User: The target is a bacterial LuxR family transcriptional regulator, and the binder is a 78-residue minibinder.

Target: MDRRAELKRAARETRPEAGVYQIRNVRSGRILVESTLNLKTLNGRRMELARGWHRNAQLRADVSALGPEAFVVEILEVLPEKDEGVVFPRDAVRQLEKAWLERLQPYGDRGYNDRPGPDAPPAESRSVTNGGSSSPA

Starting binder: GRMTLDELFTRAGDLRDALDEADDPAERAAIKRALRETYVEIARQKGVEPSPELIARFDDNPDEAFFALADAVDRAEQ

This is the structural model for those sequences.
């Protein structure tokens, strides 16, 4: 390990950590589970949520109806950081998110997450086509 | 713009995720610009023209600039 690695490690004390978090409606118990490669962005995401600008339309509607104080942002799990520095953290955090989605099942009455398709990539791909079942051979 | 508010909110969320993943400074700057443009369009569709000073702050601190922008929009909607 060289001195550059030590200096980068010290500088990384201010670097964001990856993790899985939820937004919870404290009135209904509904949740939205999300992940980020940068948990320090949660301040901005809290502000976006509170102002009714979150990308999830049902969550926006509930924030408008109930007010922002009915919603809390909670960290569920922080992805451990490894010394190697060459890791695929997106894959790792996605596996954590998948595990939390399986555990919490935040769909329908339980939450705001869109239910994934059988072979769905990240949730955004579901808005592109209805043919998600046509490709898995 | 021609995008709906729902589409703009989706775009902003996607750009925030992309910013999470980007390490290259030039790529990060481009994503920040796109995010700024998206938030400014949301504000304009809600009847608020952001000041040039506020718009310029998105390059340095997007969260702080976003807070100021969203606050201005909330005030106008009251």
């Amino acid at each position: 390990m060289d001195r550059r690695a030590e200096l980068k490690r010290a500088a990384r004390e201010t670097r964001p950590e990856a993790g899985v978090y939820q937004i919870r409606n404290v009135r209904s118990g509904r949740i939205l589970v999300e992940s980020t490669l940068n948990l320090k962005t949660l301040n901005g995401r809290r502000m976006e949520l509170a102002r009714g600008w979150h990308r999830n339309a049902q969550l926006r509607a509930d924030v408008s109806a109930l007010g922002p104080e009915a919603f809390v942002v909670e960290i569920l799990e922080v992805l451990p950081e490894k010394d190697e520095g060459v890791v695929f953290p997106r894959d790792a955090v996605r596996q954590l998110e998948k595990a939390w989605l399986e555990r919490l099942q935040p769909y329908g009455d339980r939450g705001y997450n869109d239910r994934p398709g059988p072979d769905a990539p990240p949730a955004e791909s579901r808005s592109v086509t209805n043919g998600g079942s046509s490709s898995p051979a | 713009g021609r995008m709906t508010l729902d589409e703009l909110f989706t775009r902003a969320g996607d750009l925030r995720d992309a910013l999470d993943e980007a390490d290259d400074p030039a790529e990060r700057a481009a994503i920040k610009r796109a995010l700024r443009e998206t938030y400014v369009e949301i504000a304009r569709q809600k009847g608020v023209e952001p000041s040039p000073e506020l718009i310029a702050r998105f390059d340095d601190n997007p969260d702080e600039a976003f807070f100021a922008l969203a606050d201005a929009v909330d005030r106008a909607e009251q």

Where does it sit?

Model: On a patch including the target's helical T41, G44, R45, M47, E48, R51, R60 and R90, strand residue T36, and loop residues L37, W53 and R55. The binder meets it with helices 1, 2 and 4. All structures and outcomes here are computed from structure predictions, not measured. Each mutant is compared with the running best, initially the starting binder.

User: What happens with G to E at position 13 and F to Y at position 66?

Model: Predicted binding is sharply reduced. Originally, G13 in helix 1 hydrogen-bonds through its backbone to target R55, while F66 in helix 4 rests against target M47, E48 and W53. The mutant has no reliable placement, so its contacts cannot be read.

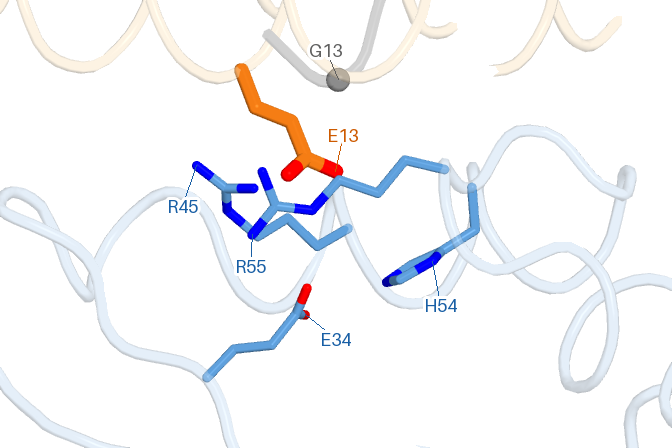
G to E at position 13 near target E34, R45 and R55, with the old side chain gray, the new orange and target residues blue. Here and below, any dashes link polar atoms that lie close in one sampled model; some don't hold up in repeat predictions, and the text doesn't count them.

User: E to W at position 21, with F to W at position 66?

Model: The pair is predicted to impair binding. In helix 1, W21 spreads over target T36, L37, R90, V93 and R94 but forfeits E21's salt bridge to R90. W66 loses target M47, and binder Y39 leaves target W53. The added surface apparently fails to repay these losses.

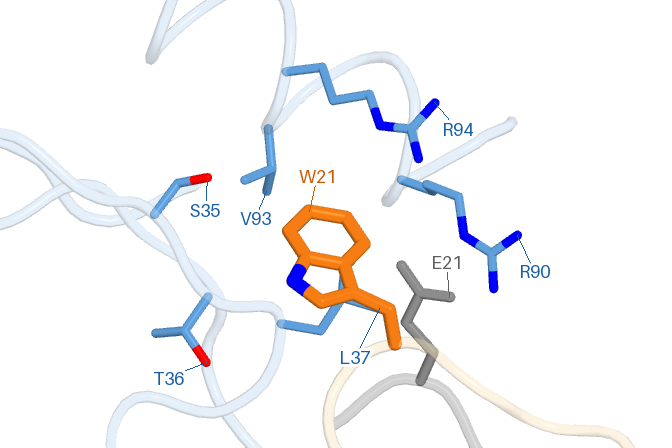
E to W at position 21, with target L37, R90, V93 and R94.

User: G to Y at position 13, with F to Y at position 66?

Model: This is predicted to destabilize the complex greatly, and no dependable arrangement emerges. A ring replacing glycine may crowd target R55, though the hydroxyl added at 66 could also be responsible.

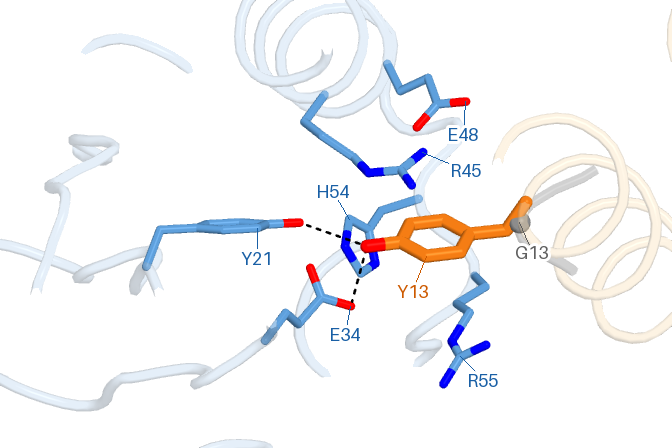
G to Y at position 13, with target R45, H54 and R55.

User: D to A at position 20 and D to N at position 63?

Model: Predicted affinity rises, and this mutant becomes the running best. In helix 1, D20 hydrogen-bonds to target T36 and pairs with R45, whereas A20 nestles against T41. In helix 4, D63 only grazes target G44, whereas N63 lies against M47. Neutral side chains may be easier to bury here, but neither mutation can be credited alone.

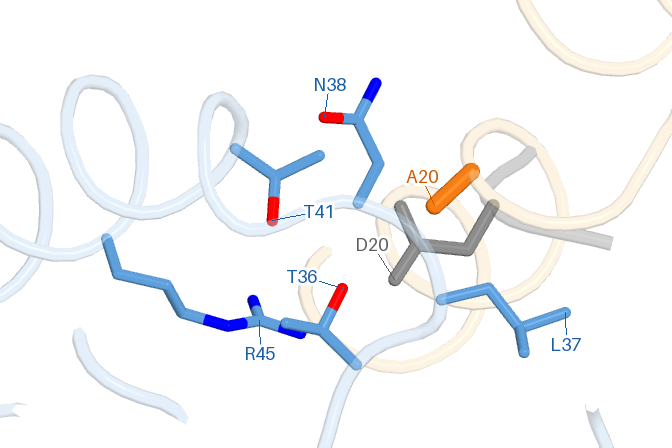
D to A at position 20, with target T36, T41 and R45.

User: V to K at position 73?

Model: Predicted affinity falls steeply. V73 in helix 4 leans on target W53, and with lysine the binder's location becomes uncertain. A long, charged side chain probably substitutes poorly for a compact hydrophobic one beside that ring.

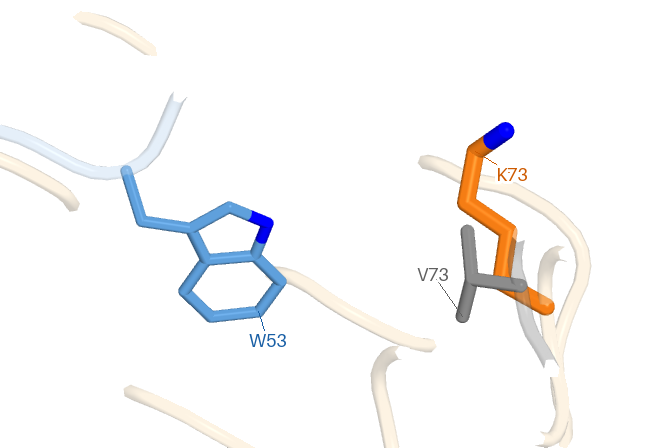
V to K at position 73, beside target W53.

User: I to V at position 42 and A to H at position 70?

Model: Together they are predicted to impair binding severely. V42 in helix 2 still touches target W53. In helix 4, H70 keeps alanine's contact with target R51, hydrogen-bonds to its backbone and reaches W53. However, binder D74 loses its salt bridge to R51, and binder R16 and F66 lose target G44 and M47, respectively. Histidine may wedge the surfaces apart, though the shorter valine could contribute.

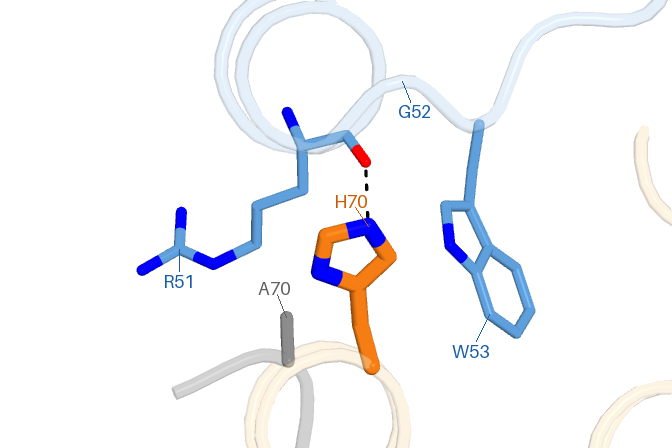
A to H at position 70, with target R51, G52 and W53.

User: F to S at position 9, with A to W at position 20?

Model: Predicted binding is greatly reduced, with no trustworthy model of the complex. Serine removes the helix 1 ring lying against target W53 and R60, and tryptophan adds bulk where alanine meets target T41. Either could be costly.

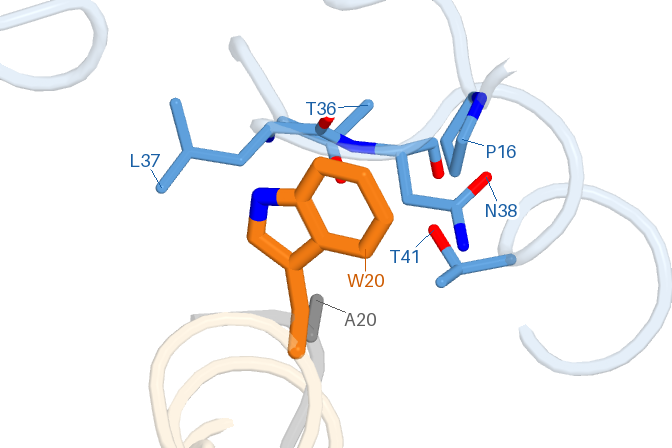
A to W at position 20, laid onto the earlier design's pose, near target T36, L37, N38 and T41.

User: G to E at position 13, with A to V at position 20?

Model: The complex is predicted to be strongly destabilized. E13 keeps a hydrogen bond to target R55 and forms salt bridges with R45 and R55, but approaches the target's negative E34, while binder D17 loses its bridge to R55. V20 contacts target L37 and N38 instead of T41. Glutamate may compete with D17 and suffer repulsion, although valine's share is unknown.

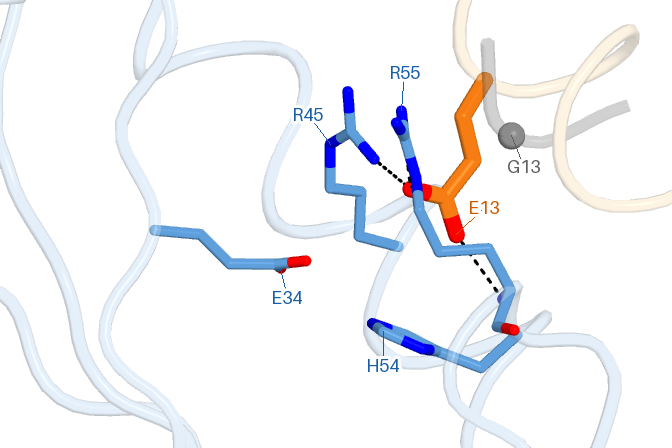
G to E at position 13, with target E34, R45 and R55.

User: F to I at position 9 and A to W at position 70?

Model: Predicted affinity drops sharply. I9 retains target W53 and R60, while W70 trades target R51 for E48 and W53. The binder repositions, breaking the hydrogen bonds from its G13 to target R55 and its Y39 to target E48. New ones from binder D6 and T10 apparently do not compensate.

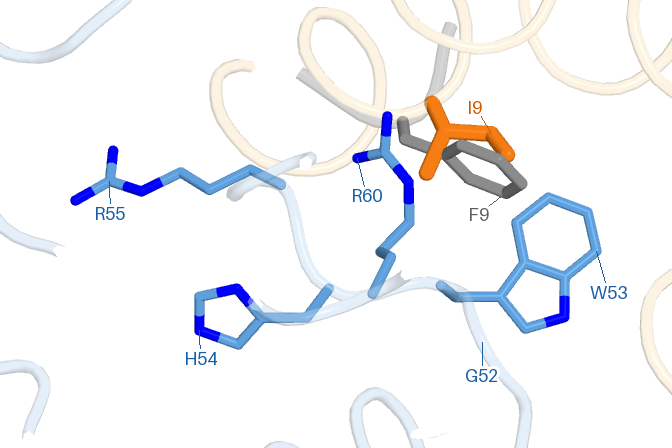
F to I at position 9, with target W53, R55 and R60.

User: A to R at position 34?

Model: Predicted binding is essentially unchanged, so the running best stays. This helix 2 position makes no persistent target contact with either side chain, which probably explains the tolerance.

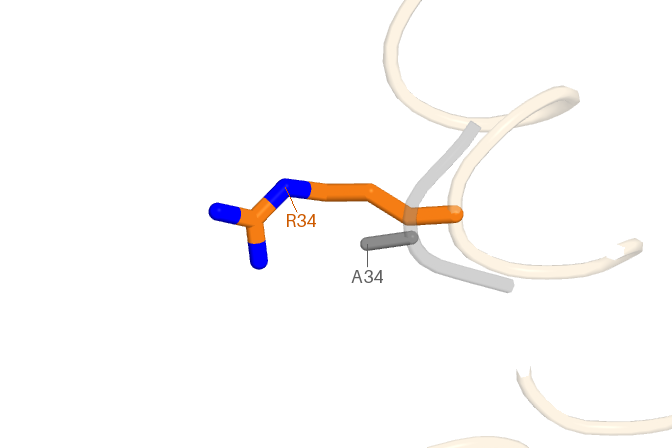
A to R at position 34, with no target residue close enough to draw.

User: R to K at position 16, with Y to T at position 39?

Model: Predicted affinity holds about level, and neither mutation is kept. In helix 1, K16 preserves the salt bridge to target E48, though near the positive R45. In helix 2, T39 loses tyrosine's hydrogen bond to E48 and only brushes target W53. Binder F66 loses target M47 and E48, and binder D74 its bridge to R51, but binder F67 gains G44 and E48, perhaps offsetting this.

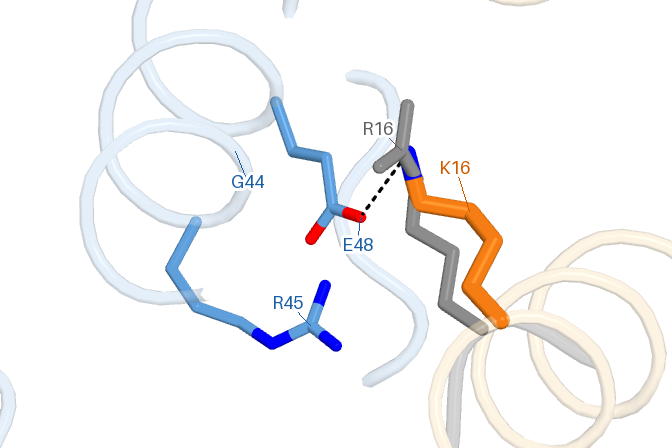
R to K at position 16, with target G44, R45 and E48.

User: G to Q at position 13, with F to Y at position 66?

Model: These are predicted to impair binding heavily, leaving no credible binding mode. Glutamine is neutral, so if position 13 is responsible, size seems a likelier common cause than charge. Yet Y66 accompanies it again, and a hydroxyl might sit badly near target M47 and W53.

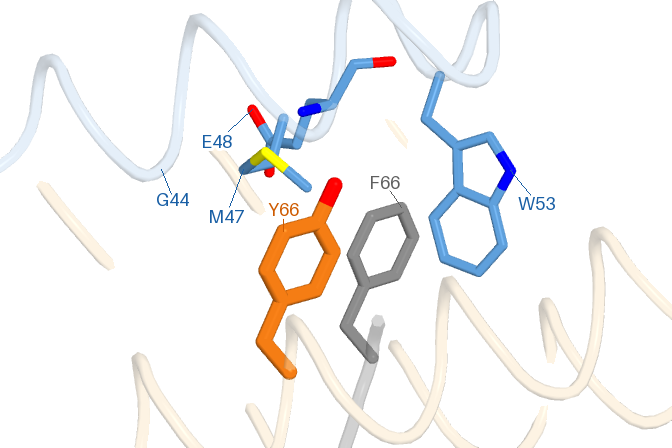
F to Y at position 66, with target M47, E48 and W53.

User: F to I at position 9 alone?

Model: Predicted binding is again much reduced. I9 still touches target W53 and R60, but the binder settles differently: its G13, R16 and E21 lose contacts with target R55, G44 and L37, respectively, despite new hydrogen bonds from its D6 and T10. Branched isoleucine probably cannot reproduce the flat ring's fit. Since it suffices for a large loss, the earlier pairing says little about W70.

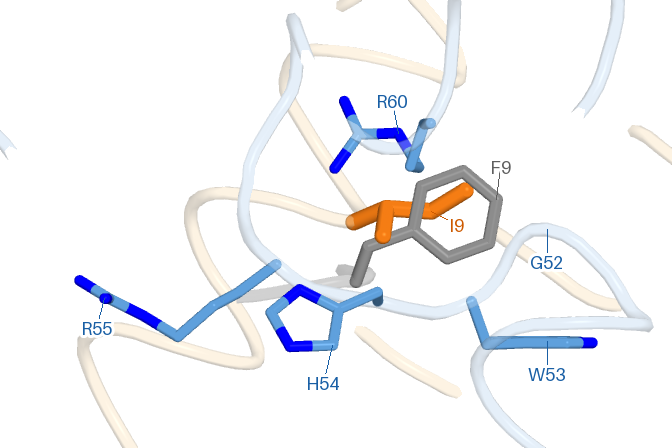
F to I at position 9, with target W53, H54, R55 and R60.

User: F to H at position 66 and F to G at position 67?

Model: Predicted affinity falls a long way. H66 keeps target E48 and W53 but loses M47. G67 replaces a ring's contact with target R51 by a backbone hydrogen bond, and binder D74 loses its bridge to R51. The pair removes hydrophobic surface, and glycine may also loosen helix 4.

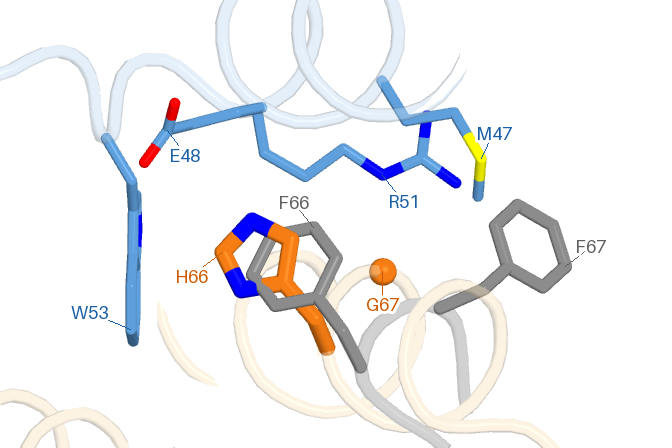
F to H at position 66 and F to G at position 67, with target M47, E48, R51 and W53.

User: D to N at position 14?

Model: This is predicted to stabilize the complex, and it joins A20 and N63 in the running best. The helix 1 side chain exchanges a salt bridge with target R55 for a hydrogen bond. Binder D17 already pairs with that arginine, so a neutral amide may be enough, at a lower cost in shedding water.

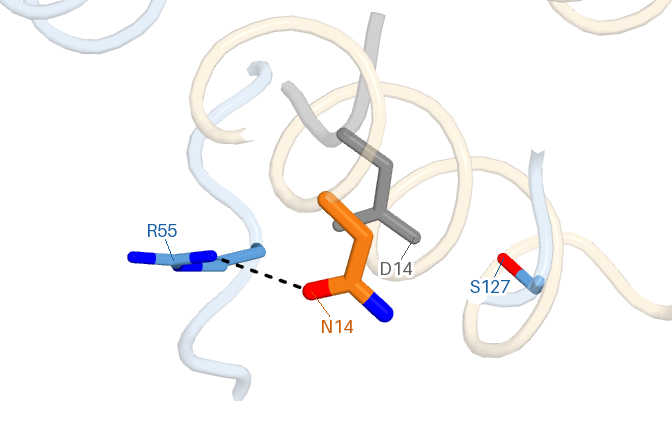
D to N at position 14, with target R55 and S127.

User: F to Y at position 9?

Model: Predicted binding is markedly reduced. Y9 touches target W53 and R60 just as phenylalanine does, so the contacts do not explain it. Together with isoleucine, it suggests a spot sensitive to exact shape.

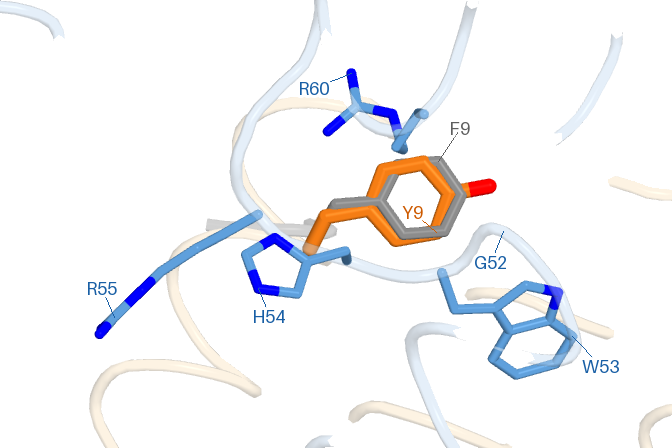
F to Y at position 9, with target W53 and R60.

User: E to D at position 21?

Model: It is predicted to impair binding substantially. D21 retains both the contact with target L37 and the salt bridge to R90, and binder R16 gains contact with target E48. Nothing there explains the loss, though aspartate's shorter reach or weaker helix preference might.

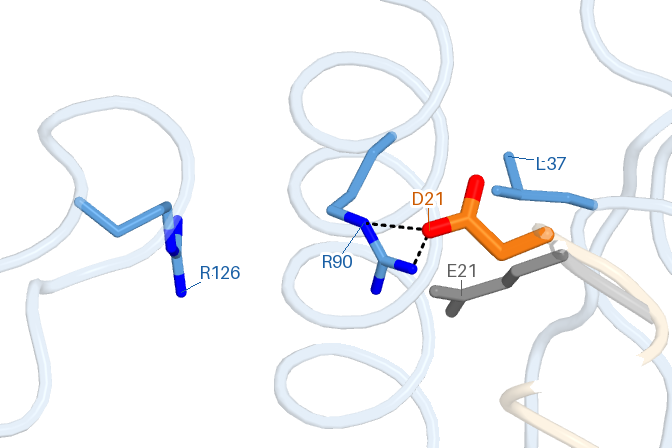
E to D at position 21, with target L37 and R90.

User: Which design is best overall?

Model: The one with D to N at position 14, D to A at position 20 and D to N at position 63. Its modelled interface is confident, and predicted binding is improved over the start.

Final binder: GRMTLDELFTRAGNLRDALAEADDPAERAAIKRALRETYVEIARQKGVEPSPELIARFDDNPNEAFFALADAVDRAEQ

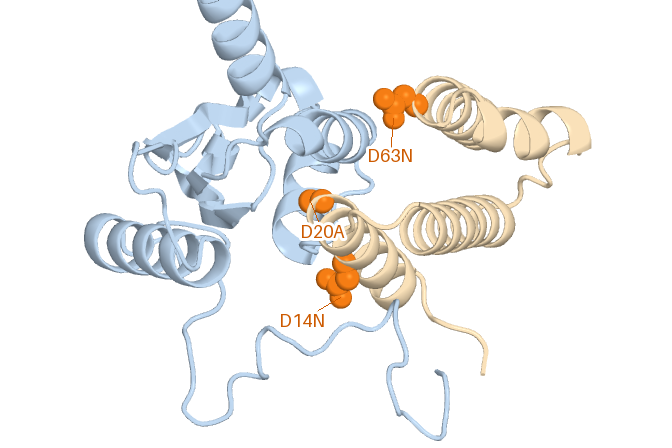
The final complex, with the target pale blue, the binder pale orange and side chains that differ from the start as orange spheres.

User: What does this target want from a binder?

Model: The predictions favor hydrophobic cover for target W53 and M47, supplied by binder F9, I42, F66, F67 and V73. Evidence is clearest for phenylalanine at 9 and valine at 73, where every lone substitution greatly reduces predicted binding.

Around that patch, the favored design pairs binder D6 with target R60, D17 with R45 and R55, E21 with R90, and D71 and D74 with R51, while binder R16 meets target E48. More negative charge is not always better: the predictions prefer neutral N14, and A20 with N63 as a pair.

They disfavor isoleucine or tyrosine at 9, aspartate at 21 and lysine at 73. They also argue against enlarging G13, A20 or A70 and replacing F66, though that evidence comes only from combined mutations.